Mutational analysis of a minibinder against a bacterial DUF6036 domain-containing protein

The starting design was a 64-residue minibinder that laid three β-strands against a largely helical site on a bacterial DUF6036 domain-containing protein. All structures were predicted by computer, and all outcomes were calculated from the modelled interface rather than measured.

Target sequence: MRYETDRAKTAEFLEYLGKHIKSGGILYLTGGASAVLIGWRDRTVDIDCKFDPEPQGIYEALSQAKEELNINIELASPDHFIPPLPDWAKRSRFIGKYGKLDVYHYDFYSQALAKIERGLQRDLEDVENMVQHGLIERRKVGEFFQKIVGHLMKYPGIDQEAFSKKVERFLKQES

Starting binder sequence: MTFYVDDEEALEAVKRYMRERGFELVDEMRLPSPDHDVYVLRFRSKDGEEKIIVIKVPRRRRRQ

Predicted starting complex, target first:
Amino acid sequence: MRYETDRAKTAEFLEYLGKHIKSGGILYLTGGASAVLIGWRDRTVDIDCKFDPEPQGIYEALSQAKEELNINIELASPDHFIPPLPDWAKRSRFIGKYGKLDVYHYDFYSQALAKIERGLQRDLEDVENMVQHGLIERRKVGEFFQKIVGHLMKYPGIDQEAFSKKVERFLKQES
Amino acid sequence: MTFYVDDEEALEAVKRYMRERGFELVDEMRLPSPDHDVYVLRFRSKDGEEKIIVIKVPRRRRRQ
């Protein structure tokens, strides 16, 4: 049986981490966990996490949380898939403090560009929901893309022309 | 303590090393990541002392 995680379970996970870490740190949530907490998805399969800085005891806490809460955890974030956008941490949106853990949504412009690059139907639906919820503006997505174009060669899995065309298609859509 | 290792053989070497020192593996968890897997190994001695070892194993890139 594959478990899916709703808003309540996601909050329970954050509370669990806050109680079990041994030092302060920052958690950036991405993908389906962000979608569930904002509200355009009811459930997510994975909770995608980036810790920076990593709190002491975080791996122990994640291992225990995965078992006790029956959740799927992945250590993934947009900077694994595209060049990091300038100032992504400053644009990340605060969710709350759970003990010594500060929790944010990873910058939604970064999330959007990574999803546009992959370009699956679910990804593009997520990006349109980000627009509809006022989390991103189409014009600014294009501006951020231009800031990373010169770094795309460092990511051999990216087809640069295809990525550019996907961004252009997104910019021309009407909401 | 966190180690970066090449493959599953090195993971087994850590388990063997700990067993030789009287620590039994009582839990093993894997946390996936696009660029590596993180293994969290919990060991316990006869006296009830616990040790946790975190091992990061690089993933090879898939070609499509």

The binder's second strand ran from target Ser63 and Lys66 to a target strand, where binder Pro32 formed a backbone hydrogen bond with Leu75. In the following loop, binder Pro34 rested against target Ala76, His80 and Phe81. The third and fourth strands covered target Tyr59 with Val38, Val40, Val54 and Lys56, the last of which also formed a salt bridge with target Glu54. Each step modified the baseline, meaning the best design up to that point.

Step 1. L31W, P32Y and V40M enlarged three binder side chains. Leu31 had contacted target Leu62, Ile73 and Leu75, Pro32 had met target Glu74 and Leu75, and Val40 had rested on target Tyr59 and Ser63. Computationally, this variant bound less favorably than the baseline and was dropped. No reliable binding arrangement emerged. The larger residues may have crowded the interface, although none was tested separately.

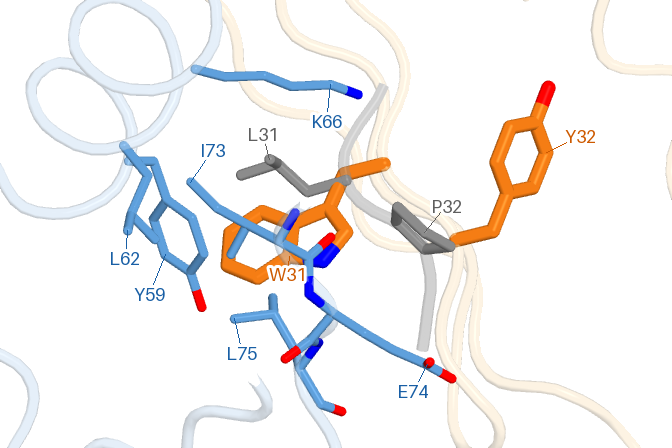
L31W and P32Y overlaid on the earlier pose, with old side chains in gray, new ones in orange, and target residues including Leu62, Ile73, Glu74 and Leu75 in blue. Only one of the repeated predictions is pictured each time, with dashes for its possible hydrogen bonds; some don't hold up in repeat predictions, and the text doesn't count them.

Step 2. P32R replaced the second-strand proline that lay against target Glu74 and paired with the Leu75 backbone. The predicted outcome for engagement of the target was an improvement, and the variant became the baseline. Arg32 only grazed target Leu75 and His80, and binder Ser33 lost its hold on Leu75. Meanwhile, binder Leu31 traded target Leu62 for Tyr59, binder Met29 reached Leu62, and binder Arg42 hydrogen-bonded to target Ser63. The benefit probably came from this resettling more than from the arginine's own contacts.

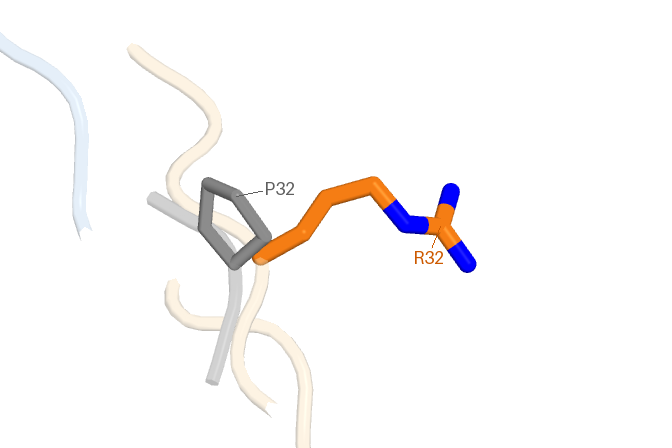
P32R, with the old binder overlaid on the new pose and no target residue near enough to be drawn.

Step 3. V54I added one carbon to a fourth-strand side chain that rested on target Tyr59. The modelled interaction with the target suffered, so valine was retained. The variant could not be placed with confidence, leaving no contacts to explain the loss.

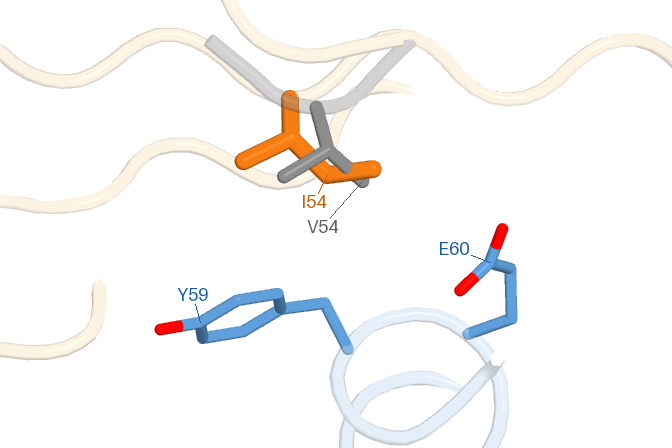
V54I beside target Tyr59 and Glu60.

Step 4. M1N, S33N and R42D were combined. Binder Met1 and Ser33 had only brushed target Glu60 and His80, respectively, whereas third-strand Arg42 had hydrogen-bonded to target Ser63. The binder ended up binding worse in the prediction, and the baseline stood. Again there was no dependable model of the complex. An aspartate near the target's acidic Glu60 and Glu67 may have been repelled, but its effect was not isolated.

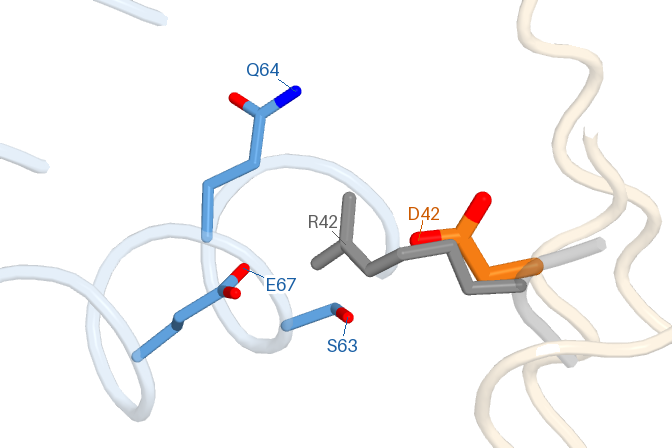
R42D with target Ser63, Gln64 and Glu67.

Step 5. M29D replaced a second-strand methionine lying against target Leu62, Ser63 and Lys66, while D37N altered a third-strand residue with no consistent target contact. With both introduced, predicted affinity rose sharply, and the pair was carried forward. Asp29 hydrogen-bonded to target Ser63 and formed a salt bridge with Lys66, whereas Asn37 remained unengaged. The binder shifted, gaining backbone hydrogen bonds from Arg30 to target Lys66 and from Arg32 to target Leu75. Binder Leu31 exchanged target Leu75 for Leu62, and binder Arg42 released target Ser63. The new charge pair and restored strand pairing plausibly explained the gain, though D37N may have contributed.

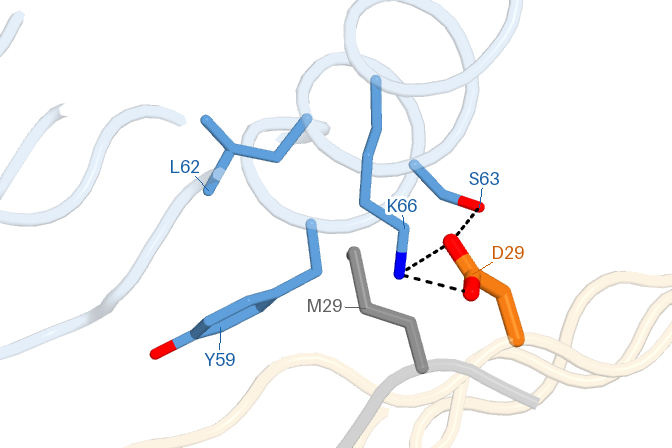
M29D among target Tyr59, Leu62, Ser63 and Lys66.

Step 6. D29E lengthened the aspartate that engaged target Ser63 and Lys66, and V14I changed a binder helix residue outside the interface. Computed binding after these mutations was reduced, and neither was kept. Glu29 preserved the salt bridge but lost the hydrogen bond to target Ser63, and both it and binder Asp27 lay near target Glu67. The longer acid probably fitted less precisely and incurred repulsion.

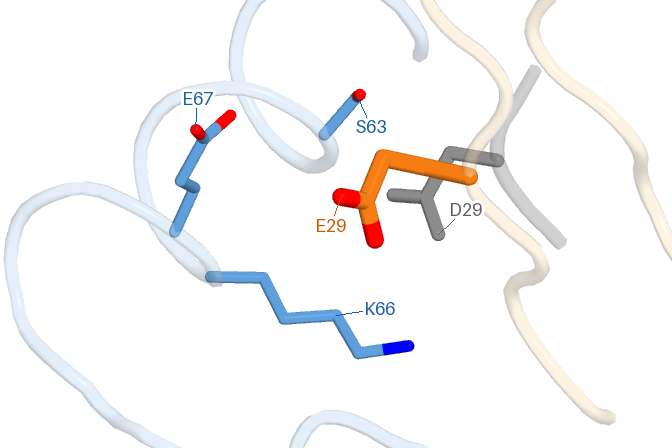
D29E with target Ser63, Lys66 and Glu67.

Step 7. P34T replaced the loop proline nestled against target Ala76, His80 and Phe81. In the calculation, this binder bound far less favorably than the baseline, so proline stayed. Thr34 still touched target His80 and Phe81 and added hydrogen bonds to His80 and the Leu75 backbone, which binder Ser33 now bonded to as well. Contact with target Ala76 disappeared. Proline's rigidity and nonpolar fit were apparently worth more than the added hydrogen bonds.

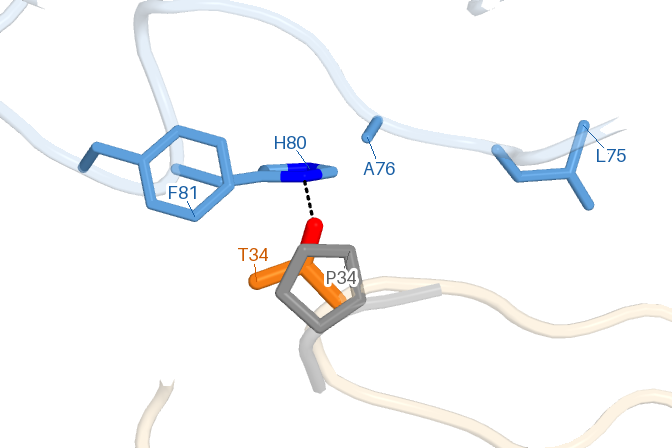
P34T against target Leu75, Ala76, His80 and Phe81.

Step 8. R30Q, L31I and S33K all fell on the second strand. Arg30 had made a backbone hydrogen bond to target Lys66, Leu31 had contacted target Tyr59, Leu62 and Lys66, and Ser33 had touched target Leu75. The result for predicted engagement was a large loss, and the set was discarded. Gln30 scarcely reached target Lys66, and Ile31 left that residue for target Leu75. Lys33 bonded to target Glu54 and Tyr59, while binder Lys56 lost its hydrogen bond to Tyr59 and binder Pro34 lifted off target Ala76 and Phe81. The new lysine may have competed with Lys56 and displaced the loop, although the other mutations could also have been responsible.

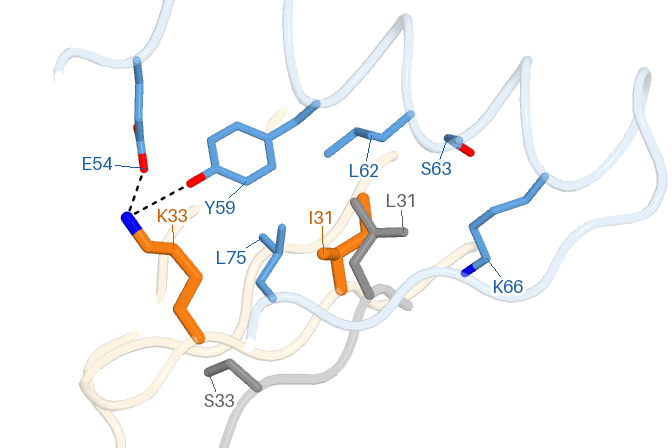
L31I and S33K with target Glu54, Tyr59, Leu62, Lys66 and Leu75.

Step 9. D7N, in a loop outside the interface, accompanied I52S and V54I on the fourth strand, where Ile52 had contacted target Glu60 and Val54 target Tyr59. The modelled interaction benefited, and all three entered the baseline. Ser52 and Ile54 kept those partners, Asn7 made no steady contact, and binder Val40 gained target Glu60. Serine may have suited the charged glutamate better than isoleucine did. Because V54I alone had been unfavorable in step 3, its effect appeared to depend on its companions or on the shifted pose.

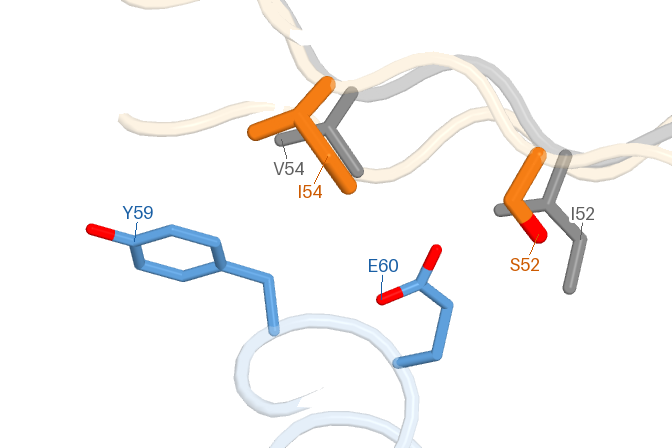
V54I and I52S beside target Tyr59 and Glu60.

Step 10. R42E reversed the charge of a third-strand residue that by then only skimmed target Glu60 and Gln64. The binder was predicted to end up binding worse, and arginine was retained. Glu42 kept only a marginal contact with target Glu60. Repulsion between these acids was a likely cause, consistent with the aspartate variant in step 4.

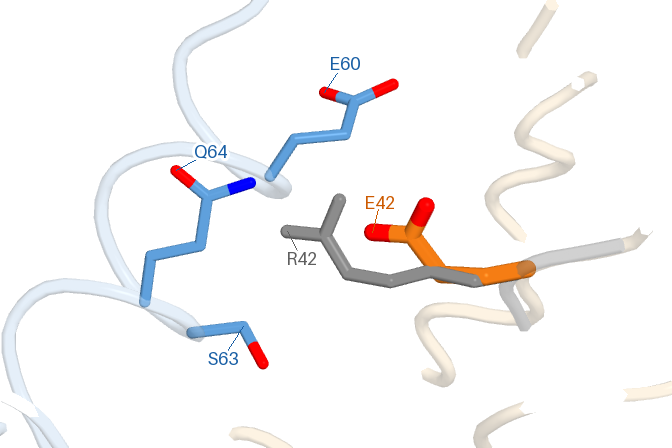
R42E near target Glu60, Ser63 and Gln64.

Step 11. S33A removed the hydroxyl from a serine resting on target Leu75, and D35N neutralized a loop aspartate hydrogen-bonded to target His80. With these introduced, computed affinity held steady, and the baseline was unchanged. Ala33 still lay on target Leu75, while Asn35 hardly met His80. Neither the hydroxyl nor that hydrogen bond seemed essential.

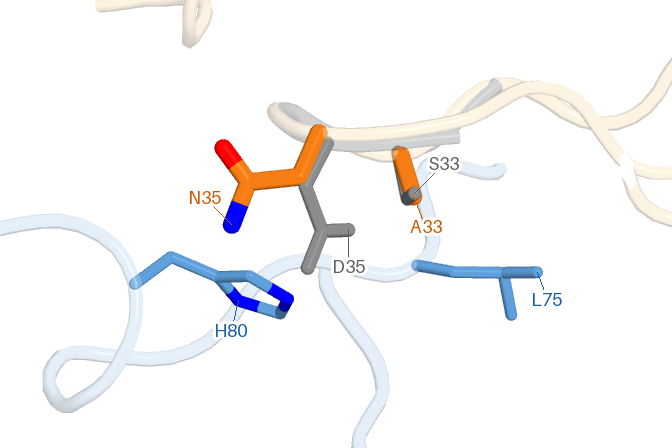
S33A and D35N with target Leu75 and His80.

Step 12. D6K, S33A and R42F were made together. Loop residue Asp6 had no steady partner, Ser33 lay on target Leu75, and Arg42 was at the fringe of target Glu60 and Gln64. Predicted binding afterwards was improved, and all three were adopted. Phe42 settled against target Glu60 and Ser63, and binder Ser52 gained a hydrogen bond to Glu60. Ala33 kept its contact, and Lys6 remained unengaged. The aromatic ring's coverage of the helix was the likeliest cause, since S33A had been part of a neutral variant, but a charge effect from D6K remained possible.

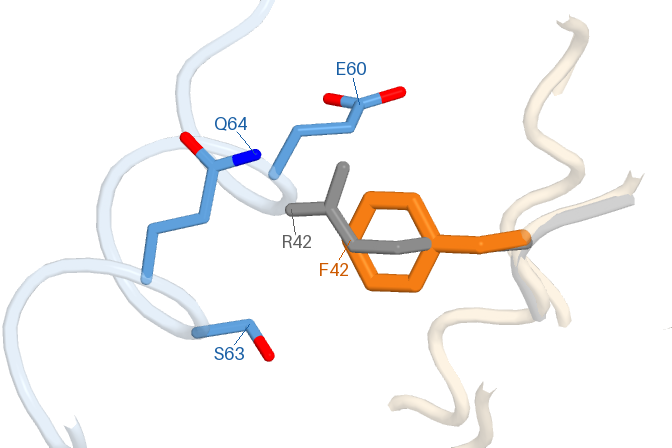
R42F with target Glu60, Ser63 and Gln64.

Step 13. F23Y and D27K altered loop and second-strand residues that lacked stable target contacts, and D35N altered one that now just brushed target His80. Computationally, the variant bound comparably to the baseline and was not adopted. Lys27 formed a salt bridge with target Glu67 and a hydrogen bond with Ser63, while Tyr23 and Asn35 added nothing. The cost of desolvating and ordering a flexible lysine may have cancelled the value of its bonds.

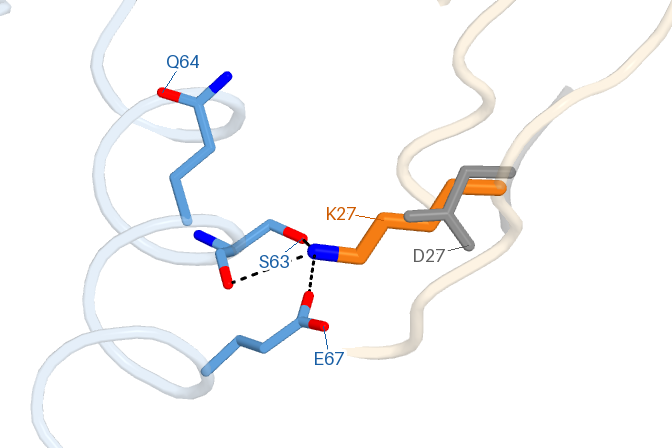
D27K with target Ser63, Gln64 and Glu67.

Step 14. D27K was next paired with F43Y on the third strand, neither original residue having a regular target partner. The outcome for modelled engagement was essentially no change, and the baseline remained. Lys27 again bonded to target Ser63 and Glu67, and Tyr43 stayed out of contact. The repeated result suggested that this peripheral salt bridge offered little net benefit.

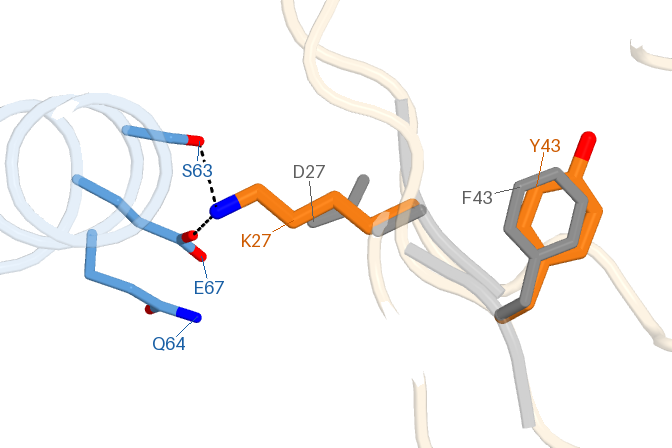
D27K and F43Y, shown with target Ser63, Gln64 and Glu67.

Step 15. R30Y, F42S and R62V changed the binder arginine whose backbone bonded to target Lys66, the phenylalanine covering target Glu60 and Ser63, and an unengaged arginine in the binder's tail. The predicted interaction suffered, and the mutations were set aside. Tyr30 preserved the backbone bond, Val62 made no steady contact, and binder Leu31 gained target Leu75, but Ser42 no longer reached the target. Removal of the ring was the most plausible explanation, though it was not tested alone.

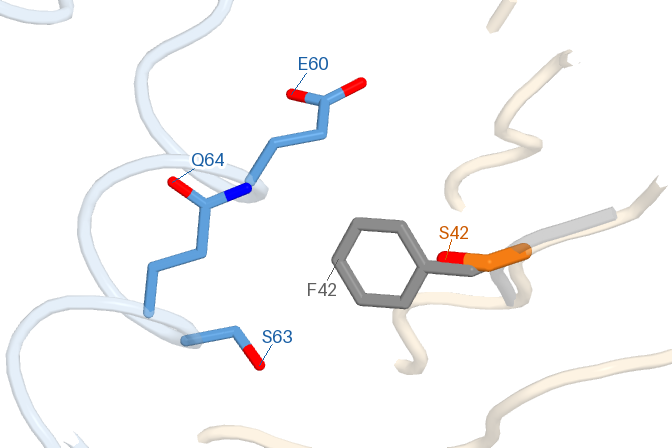
F42S with target Glu60, Ser63 and Gln64.

Step 16. H36K and R44E changed two third-strand residues without persistent target contacts. The binder ended up binding about as well as before in the model, and the baseline was kept. Neither new side chain engaged the target. Binder Asp35 gained packing and a hydrogen bond with target His80, which again appeared to matter little.

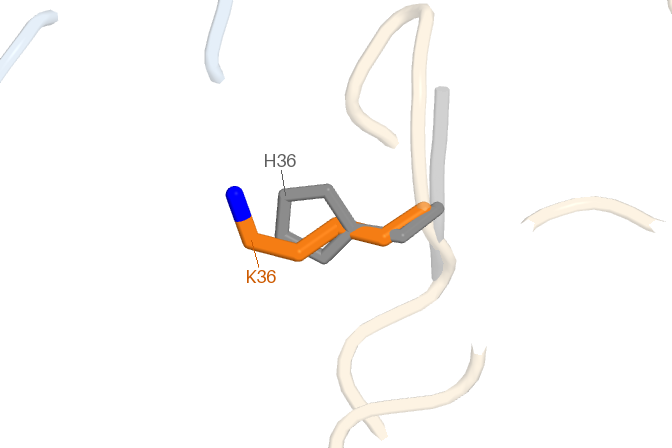
H36K, with no target residue near enough to be drawn.

The best design was the one produced in step 12, which was predicted to bind far better than the starting design and had a confidently modelled interface. It carried D6K, D7N, M29D, P32R, S33A, D37N, R42F, I52S and V54I.

Final binder sequence: MTFYVKNEEALEAVKRYMRERGFELVDEDRLRAPDHNVYVLFFRSKDGEEKSIIIKVPRRRRRQ

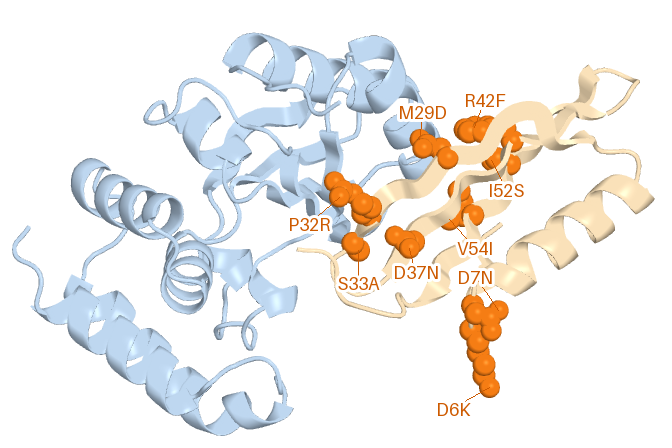
The final complex, with the target in pale blue, the binder in pale orange, and side chains that differ from the start as orange spheres.

Overall, the predictions favored a binder whose second strand was held by backbone hydrogen bonds from position 30 to target Lys66 and from position 32 to target Leu75. Along this stretch they favored a short acid at 29 for target Ser63 and Lys66, leucine at 31 for target Tyr59 and Leu62, a small residue at 33, and proline at 34 against target Ala76, His80 and Phe81. Across the sheet, the preferred design surrounded target Tyr59 with aliphatic residues at 38, 40 and 54, while binder Lys56 bonded to both that tyrosine and target Glu54. An aromatic ring at 42 and a small polar residue at 52 accommodated target Glu60, although most of these preferences were inferred from combined mutations. The predictions disfavored threonine in place of Pro34 and an acid at 42, as well as variants containing a longer acid at 29, serine at 42, lysine at 33, or bulky aromatics at 31 and 32. Extra polar bonds from positions 27 and 35 brought no evident gain in computed binding.